Scientist: The target is a tyrosine specific protein phosphatases domain-containing protein: MSGYPPGPFEIQWALVDELAKSPRPGYPERQGIGTDEVDVWIEKIRGMGIKSIICFLSDDQLPFYSGLPSGLIQYYRDAGFDVAHIPEDDYKTPPLSEEGVRESVTSFERLQKPVLVHCSAGLARTGMAIDAILFS

The starting design is a 79-residue minibinder: SEEELKRKFARQFAEQLARLSAENAERFIKAYEDYKNGEEVDIIGKDIINSVLWRLGKEDAEEFLASEVERLKAELAAQ

This is the structural model for those sequences.
């Protein structure tokens, strides 16, 4: 199934050297994701110079990372990233709550740049956050 | 404006669909038809369709996707 997603699934800049977007590491896998998959993703974003991560994964999506010793958020922090974890359930309309949007903007303002934003697919929750950050 | 953002999204999405390989175009067509028929959609297709529904609103998104799927089918037939 690799190569299926259109370009919006690639790790990419929304604002060069400031703001990036991505699917979660290991997407679309939904169980047993561990260091092998996550480390590949981490090395890619290190190569882009990313310093901070905004993550929207909800309580029912974090368990996909059962292969990590202390879960994904702690794994990011242990790898040296500043992390804003703003849990938001998937498949909502709108994708982010008003508070989630506000937290996205304030987190971006506070965090060391460049900042990478991700949810599950990197499309809906991430896209709404990117819009709010760029057009606030 | 909101209308300008929707048009920009639709143009960019259509451009990305036009760049799909034949294999991936077929996968997307199947995902849309499964969605339309109320059947289980593969996770990647589901997430793509969900993002379009949110960006354009359900009615406009379904009209847009139907048009784009017909265009993809025509492009595949011309190959």
């Amino acid at each position: 199934m690799s190569g299926y997603p259109p370009g919006p699934f690639e790790i990419q800049w929304a604002l060069v050297d400031e703001l990036a977007k991505s699917p979660r590491p290991g997407y679309p896998e939904r169980q047993g994701i561990g260091t092998d998959e996550v480390d590949v993703w981490i090395e890619k974003i290190r190569g882009m110079g990313i310093k901070s991560i905004i993550c929207f994964l909800s309580d029912d999506q974090l368990p996909f990372y059962s292969g990590l010793p202390s879960g994904l958020i702690q794994y990011y922090r242990d790898a040296g990233f500043d992390v804003a974890h703003i849990p938001e359930d998937d498949y909502k309309t709108p994708p982010l709550s008003e508070e989630g949007v506000r937290e996205s903007v304030t987190s971006f303002e506070r965090l060391q740049k460049p900042v990478l934003v991700h949810c599950s697919a990197g499309l809906a929750r991430t896209g709404m956050a990117i819009d709010a950050i760029l057009f606030s | 404006s909101e209308e300008e953002l929707k048009r920009k999204f639709a143009r960019q999405f259509a451009e990305q669909l036009a760049r799909l390989s034949a294999e991936n175009a077929e996968r997307f067509i199947k995902a849309y038809e499964d969605y339309k028929n109320g059947e289980e959609v593969d996770i990647i297709g589901k997430d793509i369709i969900n993002s379009v529904l949110w960006r354009l609103g359900k009615e406009d998104a379904e009209e847009f996707l139907a048009s784009e799927v017909e265009r993809l089918k025509a492009e595949l037939a011309a190959q």

What does the site look like?

Colleague: It is mostly loops. The target offers a proline-rich stretch ending in F9, another patch at Y27 and P28, and a loop carrying Y91. Nearby lie L123 and the helical residues A124, M128 and D131. The binder meets this surface mainly with its third helix. Every structure here is computed, and the binding outcomes come from scoring those models, not from measurements.

Scientist: The first round changes the binder's K46Y. What happens?

Colleague: Predicted affinity falls sharply. K46, in the third helix, lies against the target's Y91, but with tyrosine the model cannot place the binder reliably. A rigid ring may fit poorly where a flexible, charged chain sits. The starting design remains the template, the best so far, on which each round builds.

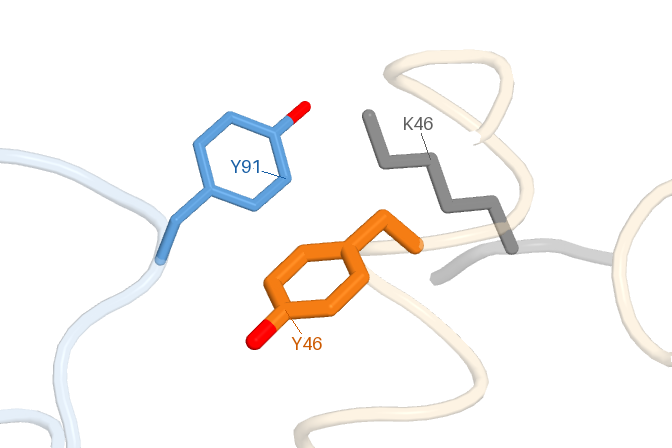
K46Y beside the target's Y91, with the old side chain gray, the new one orange and target residues blue. The close-ups each come from a single predicted structure, whose polar contacts are dashed; the description keeps to bonds found in a majority of the models.

Scientist: What about N24D, R27K and I43P together?

Colleague: The predicted effect is strongly negative, with no dependable pose. In the template, the binder's N24 hydrogen-bonds to the backbone of target G3, its N24 and R27 touch target Y4, and its I43 meets target P28. Proline can disturb a helix, but the three changes cannot be separated.

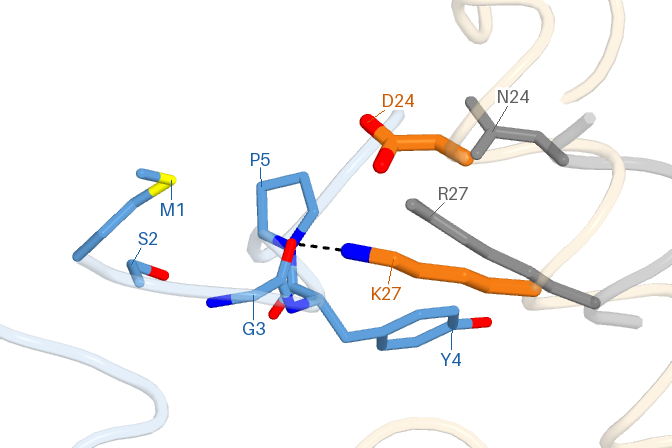
N24D and R27K near target residues M1 to P5.

Scientist: And R11E with S51Y?

Colleague: The pair is predicted to improve binding and enters the template. Position 11, in the first helix, has no stable contact either way. Position 51, in the third, touches the target's L123 before and after, and a ring plausibly covers that leucine better than serine does. Neither change is isolated, and the binder's N24 loses its hydrogen bond.

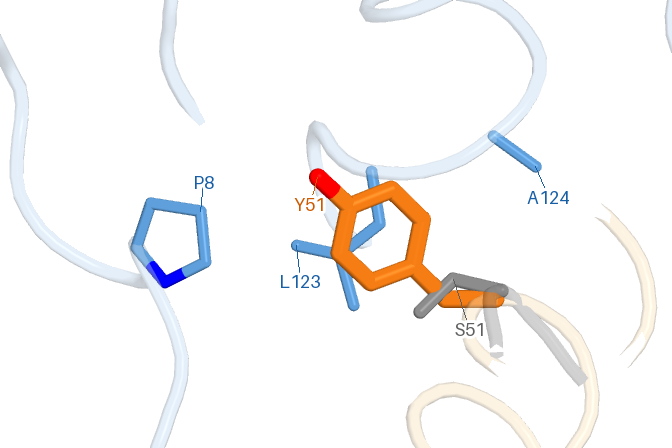
S51Y with the target's P8, L123 and A124.

Scientist: How does R19G fare?

Colleague: It comes out ahead in the prediction and is carried forward. Neither residue at this first-helix position holds a lasting contact with the target, so the contacts do not explain the gain.

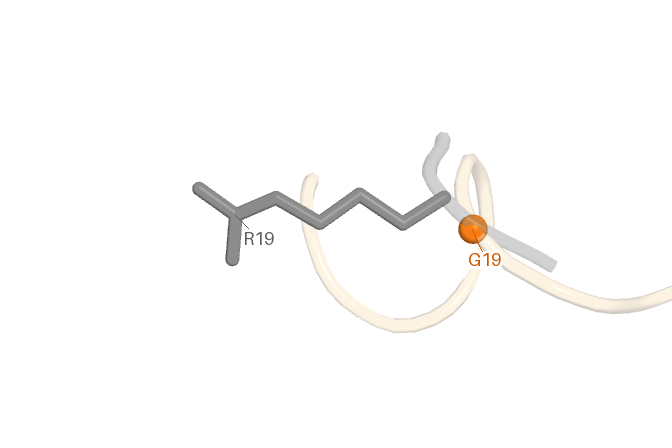
R19G, with no target residue close enough to be drawn.

Scientist: Next come F28Y, I44F and Y51D.

Colleague: That makes a poorer predicted binder. The binder's position 28 loses a faint touch on target Y4. In the third helix, F44 keeps the target's F9, Y27 and P28 but drops Y4 and P5. D51 still reaches target L123, although a carboxylate is an unlikely partner for leucine. Any of these could contribute.

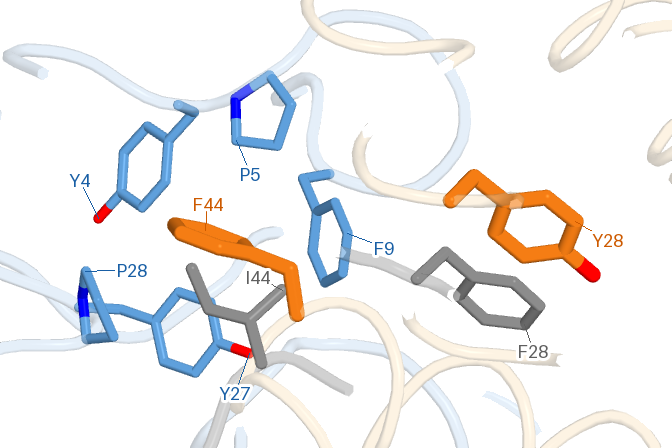
I44F and F28Y near the target's Y4, P5, F9, Y27 and P28.

Scientist: What do N24D, D42S and I43P do?

Colleague: They are predicted to impair binding. Binder position 24 still rests on target Y4, and loop position 42 still grazes it. The clearest difference is at 43, where isoleucine meets the target's P28 and R30 while proline only brushes Y27. That lost packing is a plausible cause, though not an isolated one.

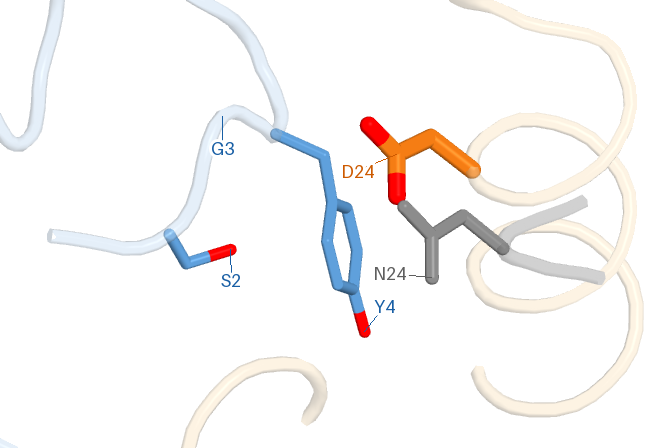
N24D beside the target's S2, G3 and Y4.

Scientist: How about A18S, N24Y and E26K?

Colleague: Predicted affinity rises greatly, and all three join the template. Positions 18 and 26 have no stable target contact before or after. Position 24, in the second helix, moves from the target's Y4 to F9, pairing two aromatic side chains. The whole pose shifts: the binder's F13 and L20 gain target P8, and its Q16 hydrogen-bonds to target Q12, while other contacts with Y4 and A124 disappear. Y24 may drive this, but the result belongs to the trio.

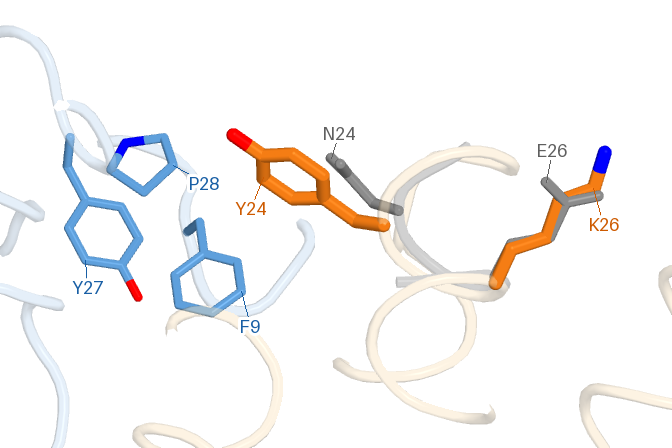
N24Y and E26K near the target's F9, Y27 and P28, with the old binder laid onto the new pose.

Scientist: What follows from I43P, I44F and K46R?

Colleague: The design comes out behind in the prediction. Of the target's Y27, P28 and R30, P43 keeps only R30. F44 adds target P5, and R46 stays on target Y91. The binder's Y24 leaves F9, and its Q16 loses the bond to Q12, so the new contacts apparently fail to make up for the old ones.

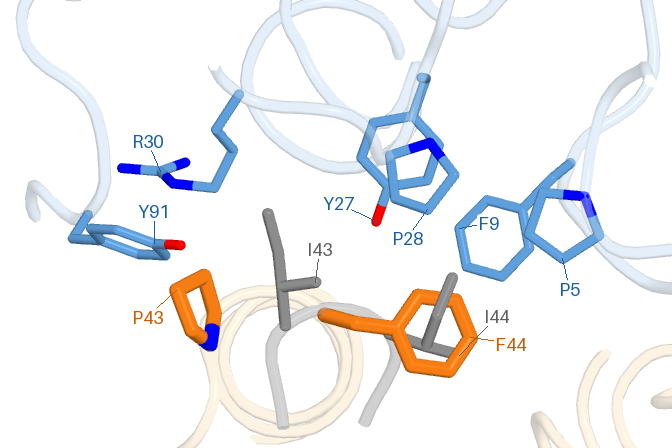
I44F and I43P among the target's P5, F9, Y27, P28, R30 and Y91.

Scientist: And K46R alone?

Colleague: Predicted affinity is essentially unchanged, so the template keeps lysine. Arginine still lies along the target's Y91 and adds a hydrogen bond to it, but also brings its positive charge near target R30. Those effects may cancel.

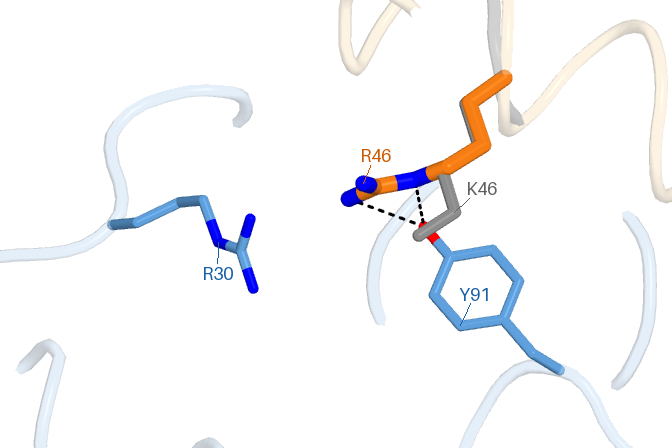
K46R with the target's R30 and Y91.

Scientist: What does N50H do?

Colleague: The predicted effect is neutral, and N50 stays. At this third-helix position, histidine keeps the contact with target Y91 and adds a hydrogen bond to the backbone of target K92. An added bond need not help, perhaps because it only replaces one to water.

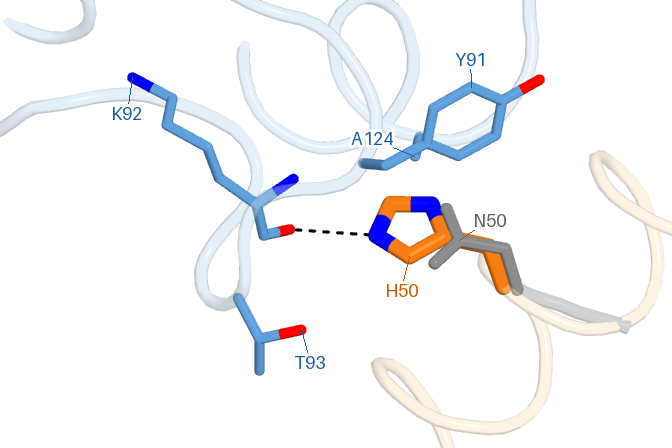
N50H near the target's Y91, K92, T93 and A124.

Scientist: And N50W at the same position?

Colleague: Here predicted affinity falls. Tryptophan touches the target's K92 as well as Y91, but the binder's Q16 loses its bond to Q12 and its Y24 slips from F9 toward P5 and P6. The bulky ring may nudge the binder out of register.

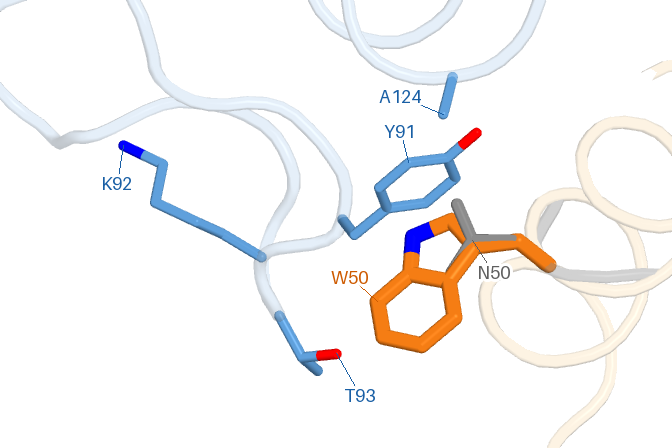
N50W near the target's Y91, K92, T93 and A124.

Scientist: What about Y51L?

Colleague: It is a far poorer predicted binder. Tyrosine spans the target's L123 and A124, whereas leucine reaches only L123. The pose shifts back toward target Y4, and the binder's F13 and Q16 let go of P8. Being hydrophobic seems insufficient here; the ring's size and shape probably matter.

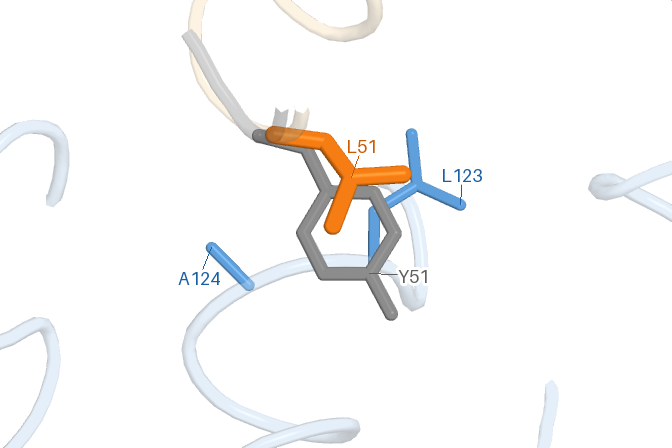
Y51L against the target's L123 and A124.

Scientist: How does G19N compare?

Colleague: It comes out level in the prediction, so glycine stays. G19 just brushes the target's G7, while asparagine hydrogen-bonds to the backbone of target P5. The position evidently has room for a side chain, but this bond brings no clear gain.

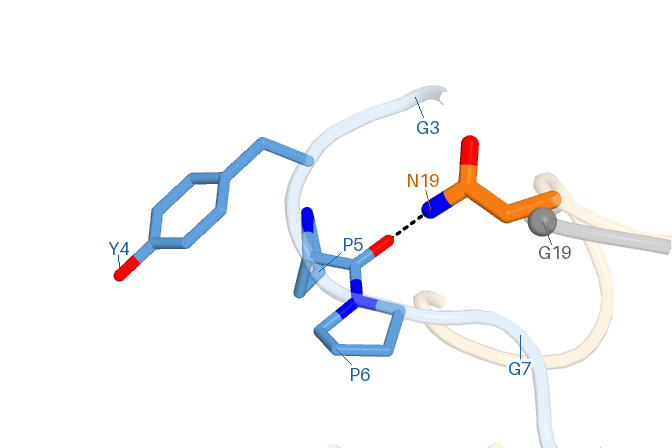
G19N beside target residues G3 to G7.

Scientist: Now I44R with D47V.

Colleague: The pair is predicted to impair binding severely, and the model finds no trustworthy placement. Arginine puts a charge where I44 nestles among the target's F9, Y27 and P28. Valine cannot make the hydrogen bonds that D47, also in the third helix, forms with target Y27 and Y91. Either could be responsible.

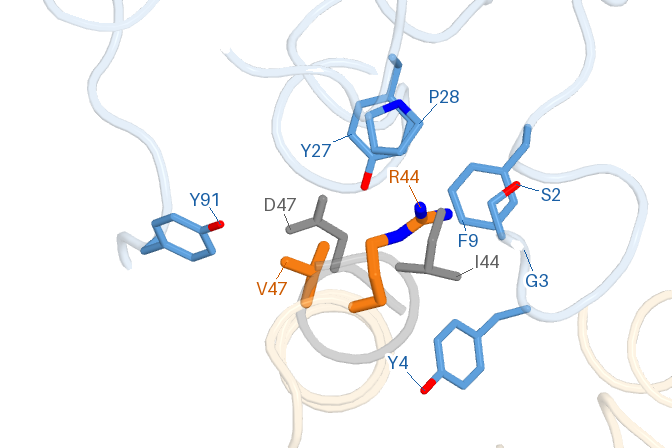
D47V and I44R near target residues including F9, Y27, P28 and Y91.

Scientist: What of the pair I44L and I48T?

Colleague: Predicted affinity falls steeply. Both third-helix isoleucines touch the target's F9, and neither replacement does: L44 picks up target Y4, and T48 meets target P5. The pose shifts, losing the binder's F13 and Q16 contacts with P8. This suggests that nonpolar packing around F9 helps hold the binder in position.

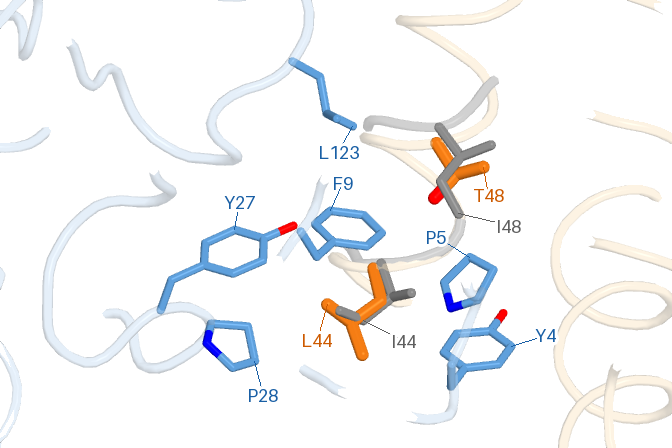
I44L and I48T with the target's Y4, P5, F9, Y27, P28 and L123.

Scientist: And R55L?

Colleague: The predicted effect is negative. R55, in the third helix, forms a salt bridge with the target's D131, while leucine holds no lasting contact. Losing the charge pair is the likely reason, and the bond from binder Q16 to target Q12 also goes.

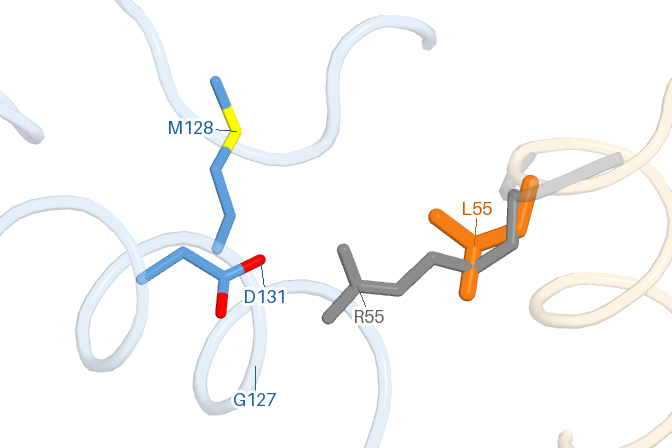
R55L near the target's G127, M128 and D131.

Scientist: What happens with L20F, I44V and Y51L?

Colleague: That design comes out far behind in the prediction. Binder loop position 20 trades target F9 for P6, and Y24 leaves F9 too. V44 keeps isoleucine's partners and adds target P5, while L51 this time touches both L123 and A124. Y51L is very costly by itself in the prediction, so this says little about the other two changes.

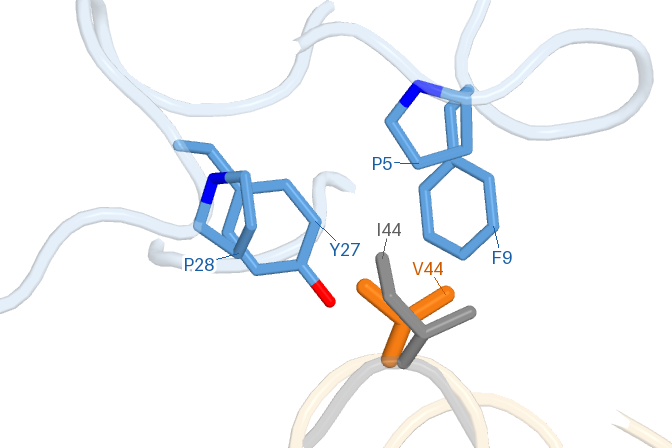
I44V among the target's P5, F9, Y27 and P28.

Scientist: How do L17Q and Y51N fare?

Colleague: Together they give a poorer predicted binder. First-helix position 17 only skims the target around P8 either way. N51 keeps target L123 but loses A124, and the binder's F13 and L20 come off P8. That fits a need for a ring at 51, though L17Q may contribute.

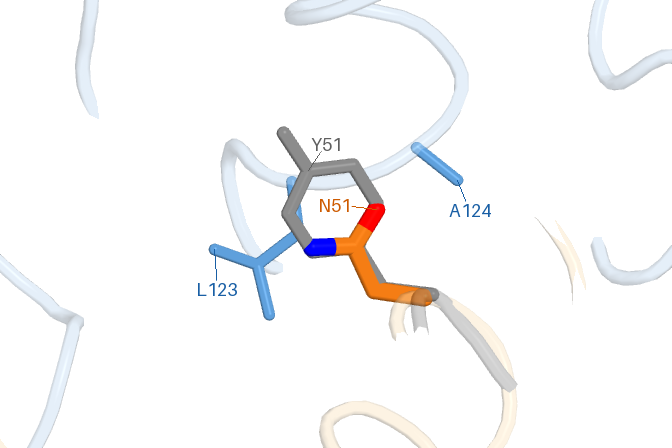
Y51N beside the target's L123 and A124.

Scientist: And G19Q, N50T and Y51F?

Colleague: Predicted affinity holds about steady, and the template stays. Q19 lies along target Y4 through G7, T50 keeps target Y91, and F51 covers L123 and A124 as tyrosine does. The hydroxyl at 51 looks dispensable, unless the other changes mask its loss.

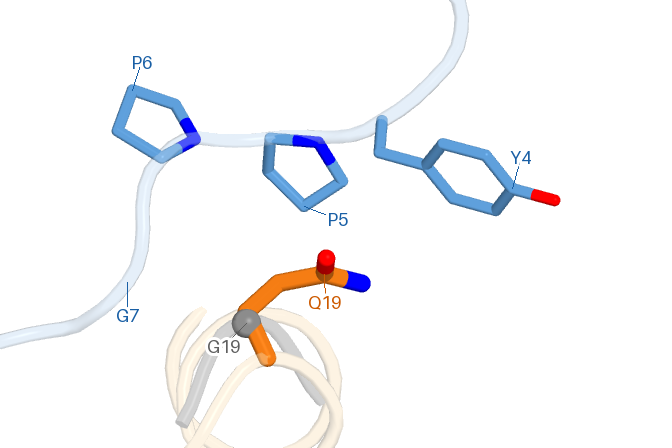
G19Q along the target's Y4, P5, P6 and G7.

Scientist: Which design is best overall?

Colleague: The template from round seven, carrying R11E, A18S, R19G, N24Y, E26K and S51Y. It is a far better predicted binder than the start, with a confidently modelled interface. Its sequence is: SEEELKRKFAEQFAEQLSGLSAEYAKRFIKAYEDYKNGEEVDIIGKDIINYVLWRLGKEDAEEFLASEVERLKAELAAQ

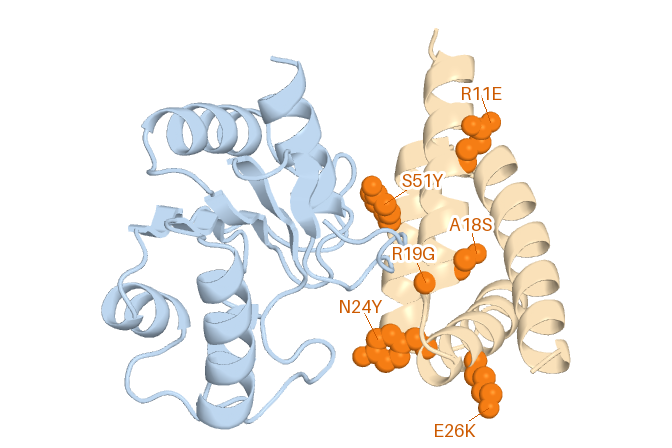
The whole final complex, with the target pale blue, the binder pale orange and side chains that differ from the start as orange spheres.

Scientist: So what does this target want from a binder?

Colleague: The predictions favor nonpolar cover for the target's P8, F9, Y27 and P28, supplied by the binder's F13, L20, Y24, I43, I44 and I48. They favor an aromatic ring at binder position 51 over target L123 and A124, and R55 paired with target D131. Around target Y91, they favor a flexible, positive side chain at 46 and a modestly sized polar one at 50. The best design also has D47 bonded to the target's Y27 and Y91, Q16 bonded to Q12, and W54 against P95 and M128, though none of these is varied alone.

The predictions argue against tyrosine at 46, tryptophan at 50, and leucine at 51 or 55. Every design with proline at 43 or a replacement for I44 also falls behind, always in combination with other changes. Extra hydrogen bonds at 19, 46 and 50 bring no predicted gain, so keeping the packing around the target's P8 and F9 appears to matter more than adding contacts.